# Redesigning a minibinder for a Brevibacterium SRPBCC protein

Our target is an SRPBCC domain-containing protein from Brevibacterium.

Target sequence: MPLNSLQATNSLLRLEWTVAVPPTRTWGLLTEETYLKQWLGKLEQGTVSPEGSFDVDHGDGYKCSSSVLGFATGRTLRYTWKFPDEPTTEVSWELSPVSEGTKLKLDHSGLSDLIDSYRDGWPVHLTYLEAAALGTPLPSTMFWNLHSTFARLSPEK

Starting binder: MKFSKKSEKKIKALKRRIKKGSFTYNDLKDLLKELFKNYPGPISEELIDFVAEIFFEYVKFRFKKKQ

This is the structural model for those sequences.
């Protein structure tokens, strides 16, 4: 089971995932345009690079803008996360080698009222990431249907 | 994005089963097959199983204890 843990407390979402490829391959999934379009969205501007900035289109022009705050190749990646109608938040990735591939840790902080939405959304993104890692990417046009399915099947508050 | 009438029916039925603790892996797999019907290319059974396994564990995590 790739999803190892998921904690959503206050304004912090923390997720751990075992990716079935080594850290060098997992780093490519997080940073390279050809892979990002398979699990996160289309890189429209910039690059995921040290002290860089980039925009990712999540569909129909709904773009997330990010500034890179930390970059240690193959180990850690931190950036801001800003959609037009959301406050600026921060995403932090940490990679470590394990016998099955890569332990990928995600921290998404500053979420406030957004935490429920991202709690459902990140597992779908990482399902897409794992499929891309295995060389059999899921259809990008189905992402929002799968996200909506997760949300519909989740407990109500 | 709107679900088809058939998908909507399956989502509602599955949500009831999840709340009652009676949902099955095959119920989720049937829903996923219906959702992927309109994708123009082939989707392998193995890829459907991959998504179903993750969804199944995620739903169990959200409604019971964390894994």
């Amino acid at each position: 089971m790739p999803l190892n843990s998921l904690q959503a407390t206050n304004s912090l979402l923390r997720l751990e995932w075992t990716v079935a490829v080594p850290p060098t391959r997992t780093w490519g999934l997080l940073t390279e345009e050809t892979y990002l379009k398979q699990w996160l969205g289309k890189l429209e501007q910039g690059t995921v690079s040290p002290e860089g900035s980039f925009d990712v289109d999540h569909g129909d022009g709904y773009k997330c803008s990010s500034s890179v705050l930390g970059f240690a190749t193959g180990r850690t990646l931190r950036y801001t996360w800003k959609f037009p109608d959301e406050p600026t938040t921060e995403v932090s990735w940490e990679l470590s080698p394990v016998s099955e591939g890569t332990k990928l840790k995600l921290d998404h902080s500053g979420l406030s009222d957004l935490i429920d939405s991202y709690r459902d959304g990140w597992p779908v993104h990482l399902t897409y990431l794992e499929a891309a890692a295995l060389g059999t990417p899921l259809p990008s046009t189905m992402f929002w249907n799968l996200h909506s399915t997760f949300a519909r099947l989740s407990p109500e508050k | 994005m709107k679900f088809s009438k058939k998908s909507e029916k399956k989502i509602k039925a599955l949500k009831r089963r999840i709340k009652k603790g009676s949902f099955t892996y095959n119920d989720l797999k049937d829903l996923l097959k219906e959702l992927f019907k309109n994708y123009p290319g082939p989707i392998s059974e193995e890829l459907i199983d991959f998504v179903a396994e993750i969804f199944f564990e995620y739903v169990k995590f959200r409604f019971k204890k964390k894994q």

Every structure and binding outcome here is a computed prediction, and none comes from an assay.

## Design 1: F55L and Y58K

After F55L and Y58K, the predicted interface is plausibly less stable than that of the reference, our best design so far and for now the starting binder.

Both changes lie in the binder's third helix. F55 rests against target L146, T149 and F150, whereas leucine reaches only F150. Lysine at 58 trades tyrosine's hydrogen bonds to target D120 and the R119 backbone for a salt bridge with D120. We cannot separate the effects here, and we keep neither change.

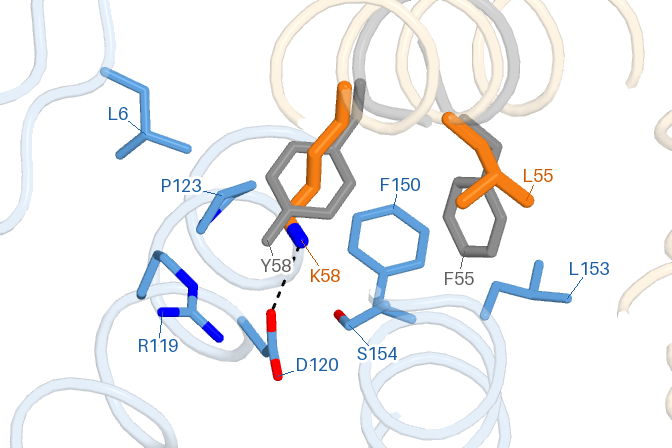
Y58K and F55L near target R119, D120 and F150, with old side chains gray, new ones orange and target residues blue. Only one of the repeated predictions is pictured each time, with dashes for its possible hydrogen bonds; the text counts only contacts that most of the models share.

## Design 2: F36V, I54L and V59D

For the mutant with F36V, I54L and V59D, predicted binding is greatly diminished.

In the reference, second-helix F36 covers target P139, M142 and L146. On the third helix, I54 meets target M1, P2, W17 and T127, and V59 touches target L153. The mutant cannot be placed reliably, so we have no new contacts to read. Shrinking an aromatic, reshaping a packed side chain or putting a charge beside leucine could each be costly.

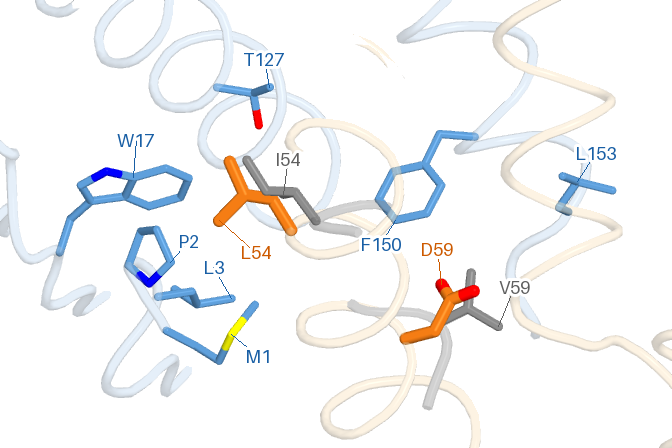
I54L and V59D with target P2, W17, T127 and L153.

## Design 3: Y58K

On its own, Y58K renders the binder less sticky toward the target in the prediction.

The lysine looks well accommodated: it lies along target L6, P123 and F150, hydrogen-bonds to the R119 backbone and pairs with D120. Elsewhere, binder K15 loses its polar links to target R152 and E156. Perhaps a flexible chain fills this site less well than a rigid ring, even with a salt bridge.

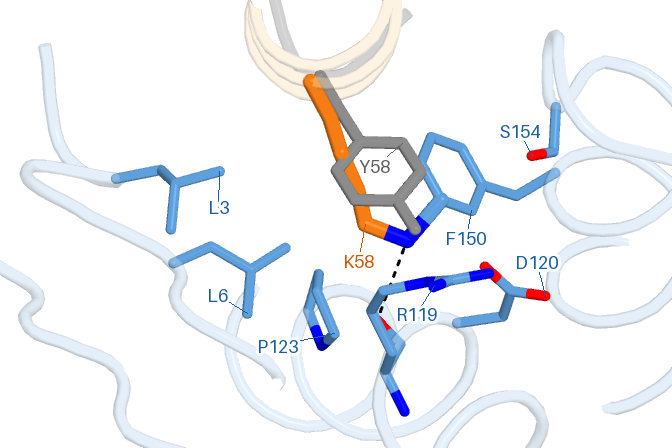
Y58K among target L6, R119, D120, P123 and F150.

## Design 4: F3V

The computed effect of F3V on binding is about neutral.

In the binder's opening loop, F3 leans on target N145 and S148, while valine only grazes R152. An aromatic ring lying against these small polar residues apparently adds little. The reference stands.

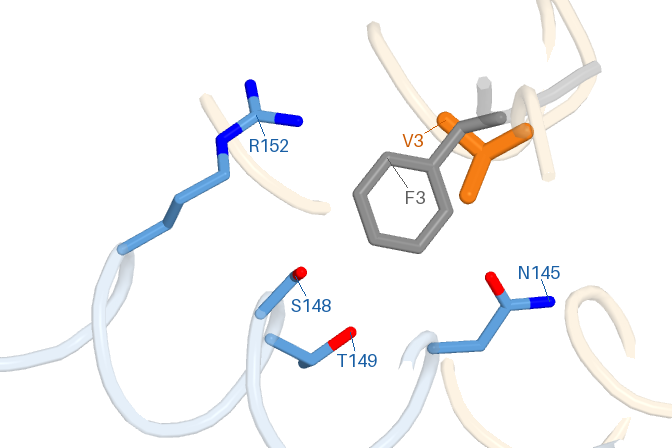
F3V beside target N145, S148 and R152.

## Design 5: M1S and L47Q

Relative to the reference, M1S and L47Q give us a far better predicted binder.

Serine at the binder's tip retains only a faint touch of the contact methionine makes with target N145. Early in the third helix, glutamine preserves leucine's packing against target L138 and adds a hydrogen bond to the P137 backbone. An amide suits a loop with exposed backbone, which offers a plausible explanation, though neither change is tested alone. We carry both into the new reference.

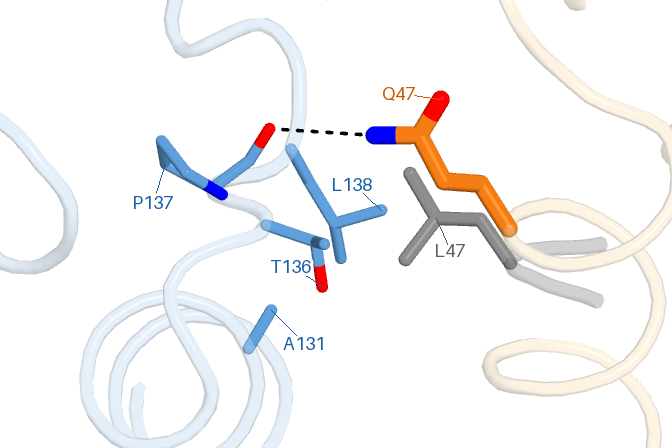
L47Q beside target T136, P137 and L138.

## Design 6: F55L

With F55L, predicted binding improves.

In this reference, F55 contacts target V124, T127, L146 and F150. Leucine keeps F150, gives up the others and picks up L153. It may fit more comfortably here, although the contacts alone do not explain the gain. Recall that the same change accompanied Y58K in a poorer design, on a different background: a combination can hide a useful change. F55L joins the reference.

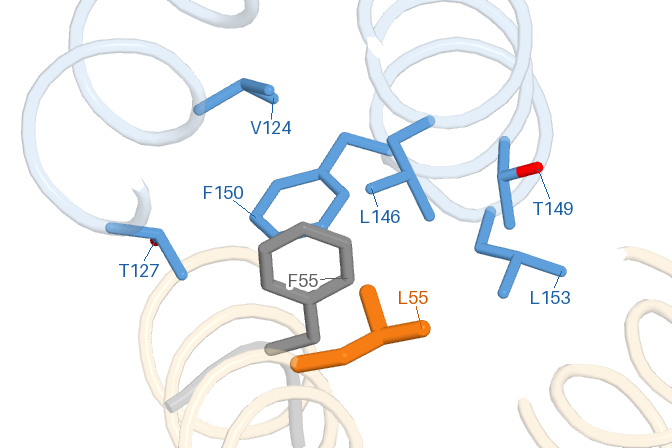
F55L among target V124, T127, L146, F150 and L153.

## Design 7: G41E and Y58K

After G41E and Y58K, the modelled interface is plausibly much less stable.

G41, in the loop before the binder's third helix, has no lasting target contact, and glutamate only brushes target P139 and T141. K58 still packs against target P123 and F150, but it loses tyrosine's hydrogen bonds and sits near positively charged R119 without pairing with D120. Given design 3, we suspect the lysine, though glutamate may contribute.

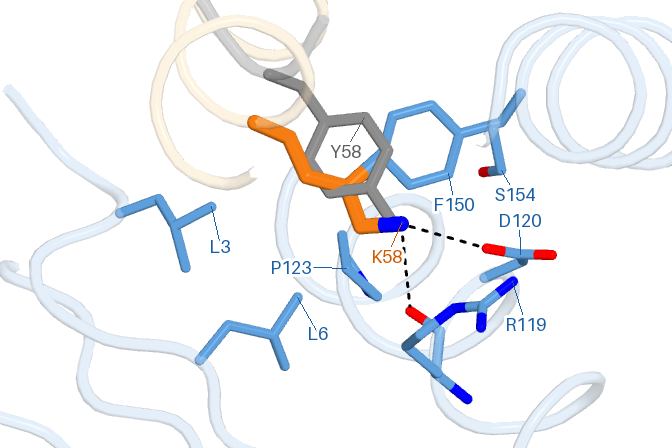
Y58K with target R119, D120, P123 and F150.

## Design 8: V51L

In the V51L mutant, predicted binding is roughly preserved.

This third-helix valine touches target L138, and the longer leucine also reaches L146. There seems to be room for a larger hydrophobic side chain, but the extra contact brings no clear benefit, so valine stays.

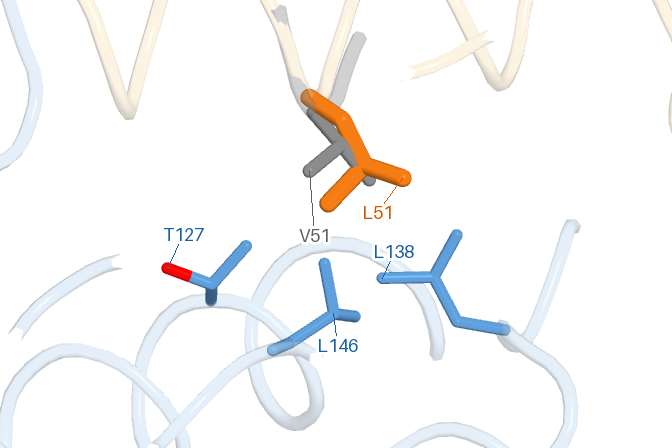
V51L near target T127, L138 and L146.

## Design 9: Y58K

Made alone on the current reference, Y58K is predicted to leave the binder far less sticky toward the target.

Lysine forms a salt bridge with target D120 and a hydrogen bond to S154, but loses tyrosine's contacts with L3 and the R119 backbone. Binder R62 also loses its own bond to S154. So we get a large drop without G41E, and charge pairing apparently cannot replace tyrosine's combination of ring and hydroxyl.

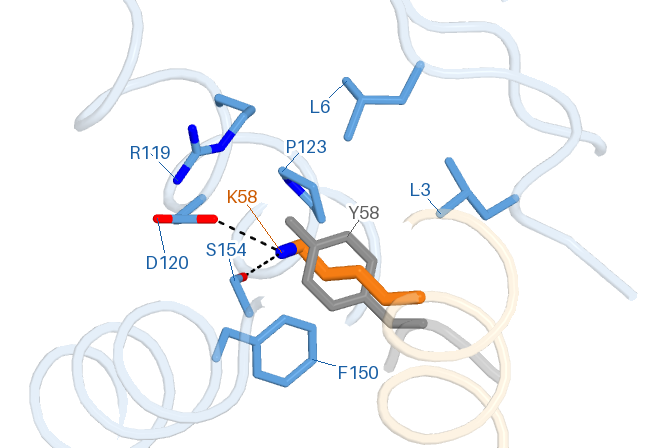
Y58K near target L3, R119, D120 and S154.

## Design 10: E57A

The predicted effect of E57A on binding is essentially neutral.

Glutamate and alanine both touch target M1 from the third helix. E57 has no salt bridge with the target to lose, which may be why its charge is dispensable. We keep the reference.

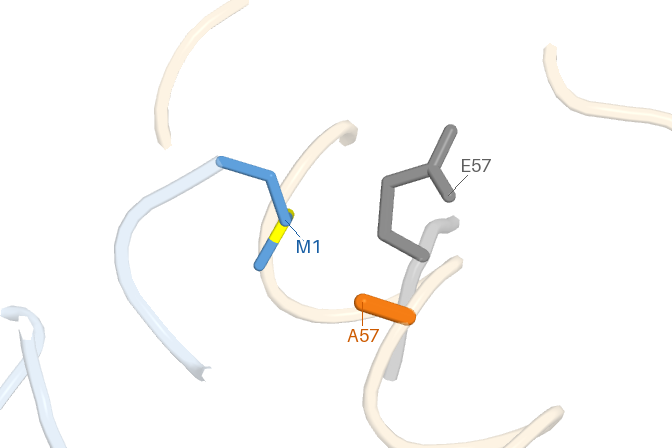
E57A next to target M1.

## Design 11: K15R and G41E

Compared with the reference, K15R and G41E yield a roughly equivalent predicted binder.

In the first helix, arginine keeps lysine's salt bridge to target E156 and adds a hydrogen bond to the R152 backbone, though it remains near that residue's positive charge. E41 settles against target P139, while binder F36, Y39 and I43 lose contact with it. This looks like an exchange of contacts without net gain, and we adopt neither change.

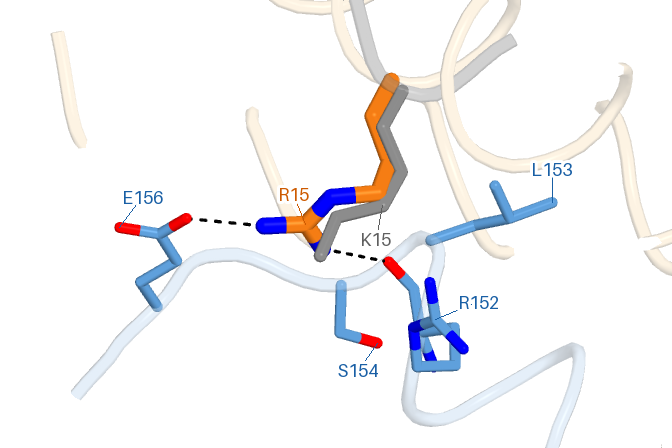
K15R beside target R152 and E156.

## Design 12: R62K

With R62K, predicted binding weakens.

Near the end of the third helix, R62 lies against target R119 and P155, forms a salt bridge with D120 and hydrogen-bonds to S154. Lysine loses all this and merely skims E156. The charge is unchanged, so arginine's reach and broad guanidinium group are probably what matter.

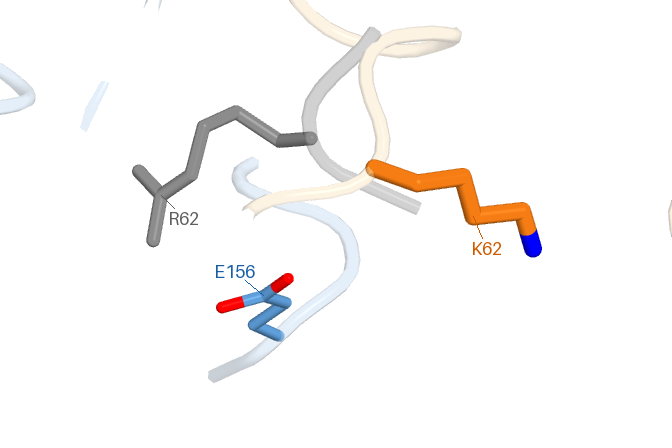
R62K near target E156, with the old binder superimposed on the new pose.

## Design 13: F3L, K37R and Y39A

The computed interface after F3L, K37R and Y39A is plausibly less stable.

Leucine at 3 shifts from target S148 to N145 and R152. Position 37, in the second helix, has no persistent target contact with either side chain. In the following loop, Y39 covers target P139 and M142, but alanine retains only M142. Losing a ring against proline is a reasonable suspect, though this design does not isolate it.

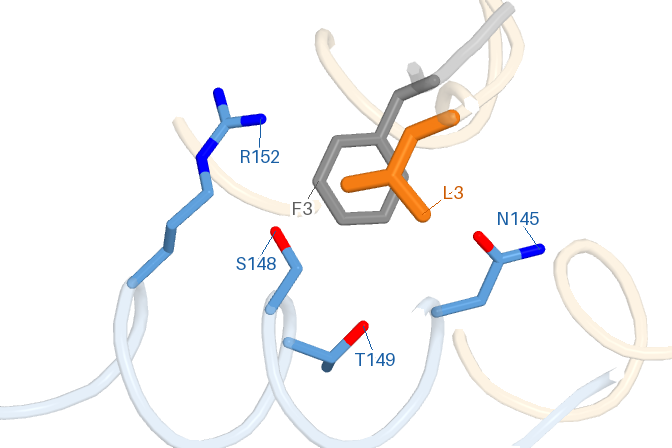
F3L near target N145, S148 and R152.

## Design 14: L32M, F50L and V51I

For the mutant carrying L32M, F50L and V51I, predicted binding is enhanced.

Second-helix position 32 stays marginal, with methionine grazing target T149 as well as L146. On the third helix, leucine at 50 keeps target E130 and A131 but releases T127 and L138, while isoleucine at 51 holds L138 and extends to L146. Redistributing bulk may improve the fit. Still, V51L also reached L146 without benefit, so that contact is unlikely to be the whole story. All three changes enter the reference together.

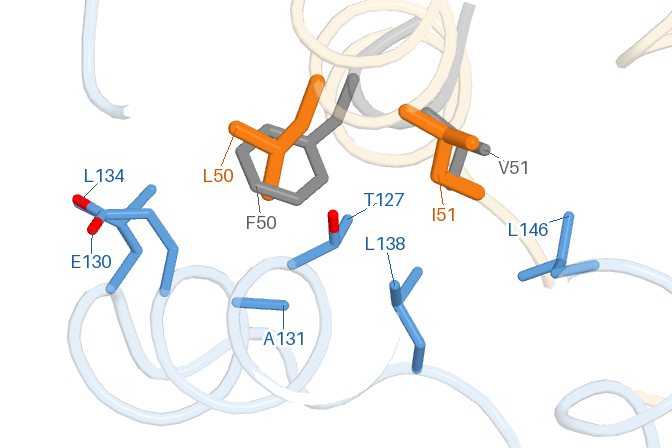
F50L and V51I among target E130, A131, L138 and L146.

## Design 15: I11F, Y39W and I51L

Together, I11F, Y39W and I51L render the modelled binder much less sticky toward the target.

First-helix position 11 extends its contact from target R152 to T149 and L153. Tryptophan at 39 adds target T141 to P139 and M142, and leucine at 51 keeps isoleucine's partners. These contacts do not explain the drop. The bigger rings may be hard to accommodate, but we cannot single out any change.

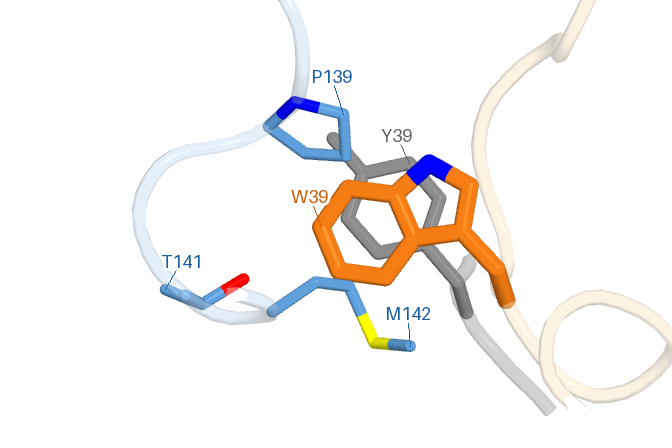
Y39W against target P139, T141 and M142.

## Design 16: F61W, R62K and F63Y

The combined effect of F61W, R62K and F63Y on predicted binding is detrimental.

At the end of the third helix, tryptophan at 61 moves from target S5 to L6 and R119, hydrogen-bonding to the L6 backbone. Tyrosine at 63 loses phenylalanine's packing on target S154 and hardly reaches P155. K62 keeps the bond to target S154 but lacks the D120 salt bridge, echoing design 12, though the other changes may share the cost.

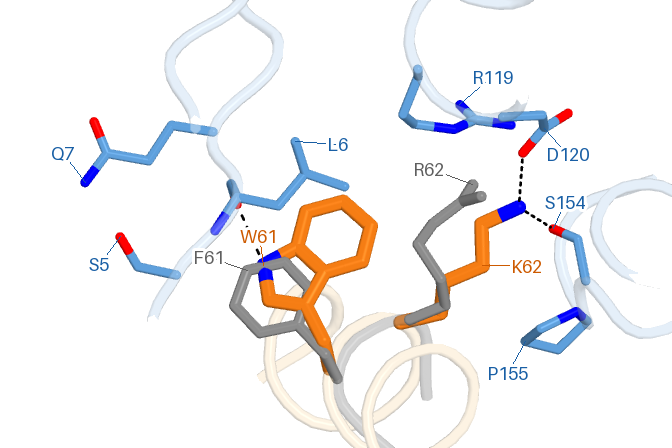
R62K and F61W with target S5, L6, R119, D120 and S154.

## Design 17: Y58A

Relative to the reference, Y58A makes a poorer predicted binder.

Here Y58 nestles among target L3, L6, P123 and F150 and hydrogen-bonds to D120, S154 and the R119 backbone. Alanine keeps only F150. As with lysine, the loss suggests that this site rewards a ring with a polar tip.

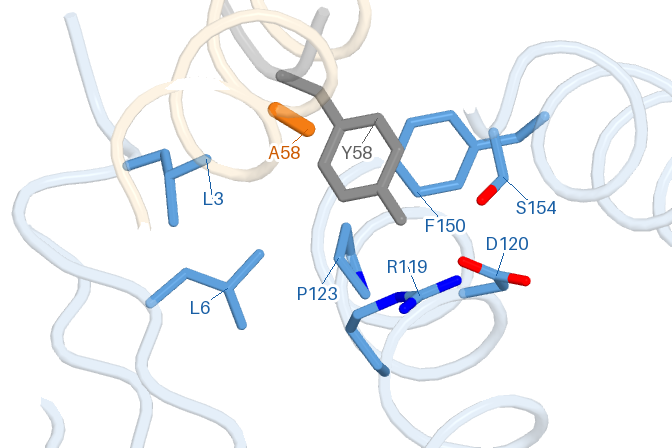
Y58A among target L3, L6, D120, P123, F150 and S154.

## The final design and what this target wants

The best overall is design 14, which carries M1S, L32M, L47Q, F50L, V51I and F55L. It is predicted to bind far better than the starting binder, and its interface is modelled with confidence.

Final sequence: SKFSKKSEKKIKALKRRIKKGSFTYNDLKDLMKELFKNYPGPISEEQIDLIAEILFEYVKFRFKKKQ

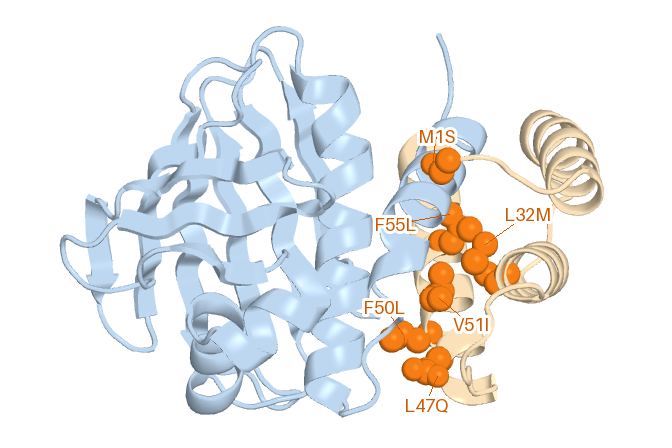
The final complex, with the target pale blue, the binder pale orange and the side chains changed from the start as orange spheres.

The predictions favor a third helix anchored by tyrosine at 58 and arginine at 62, both engaging target D120 and S154. Lysine at either position, or alanine at 58, is disfavored.

Along that helix, the best model uses medium-sized hydrophobic residues: L50 against target E130 and A131, I51 against L138 and L146, I54 against W17 and T127, and L55 against F150 and L153. Q47 offers an amide to the backbone of target T136 and P137. Of these, only leucine at 55 shows a benefit in isolation.

Binder F36 and Y39 cover target P139 and M142, and F63 covers P155. Combinations that alter these rings fare worse, so keeping them is the cautious choice, as is avoiding aspartate at 59. Binder positions 3 and 57 look more forgiving. Throughout, the predictions favor side chains whose shape and hydrogen bonds suit the site, and they give no reliable reward for added bulk or charge.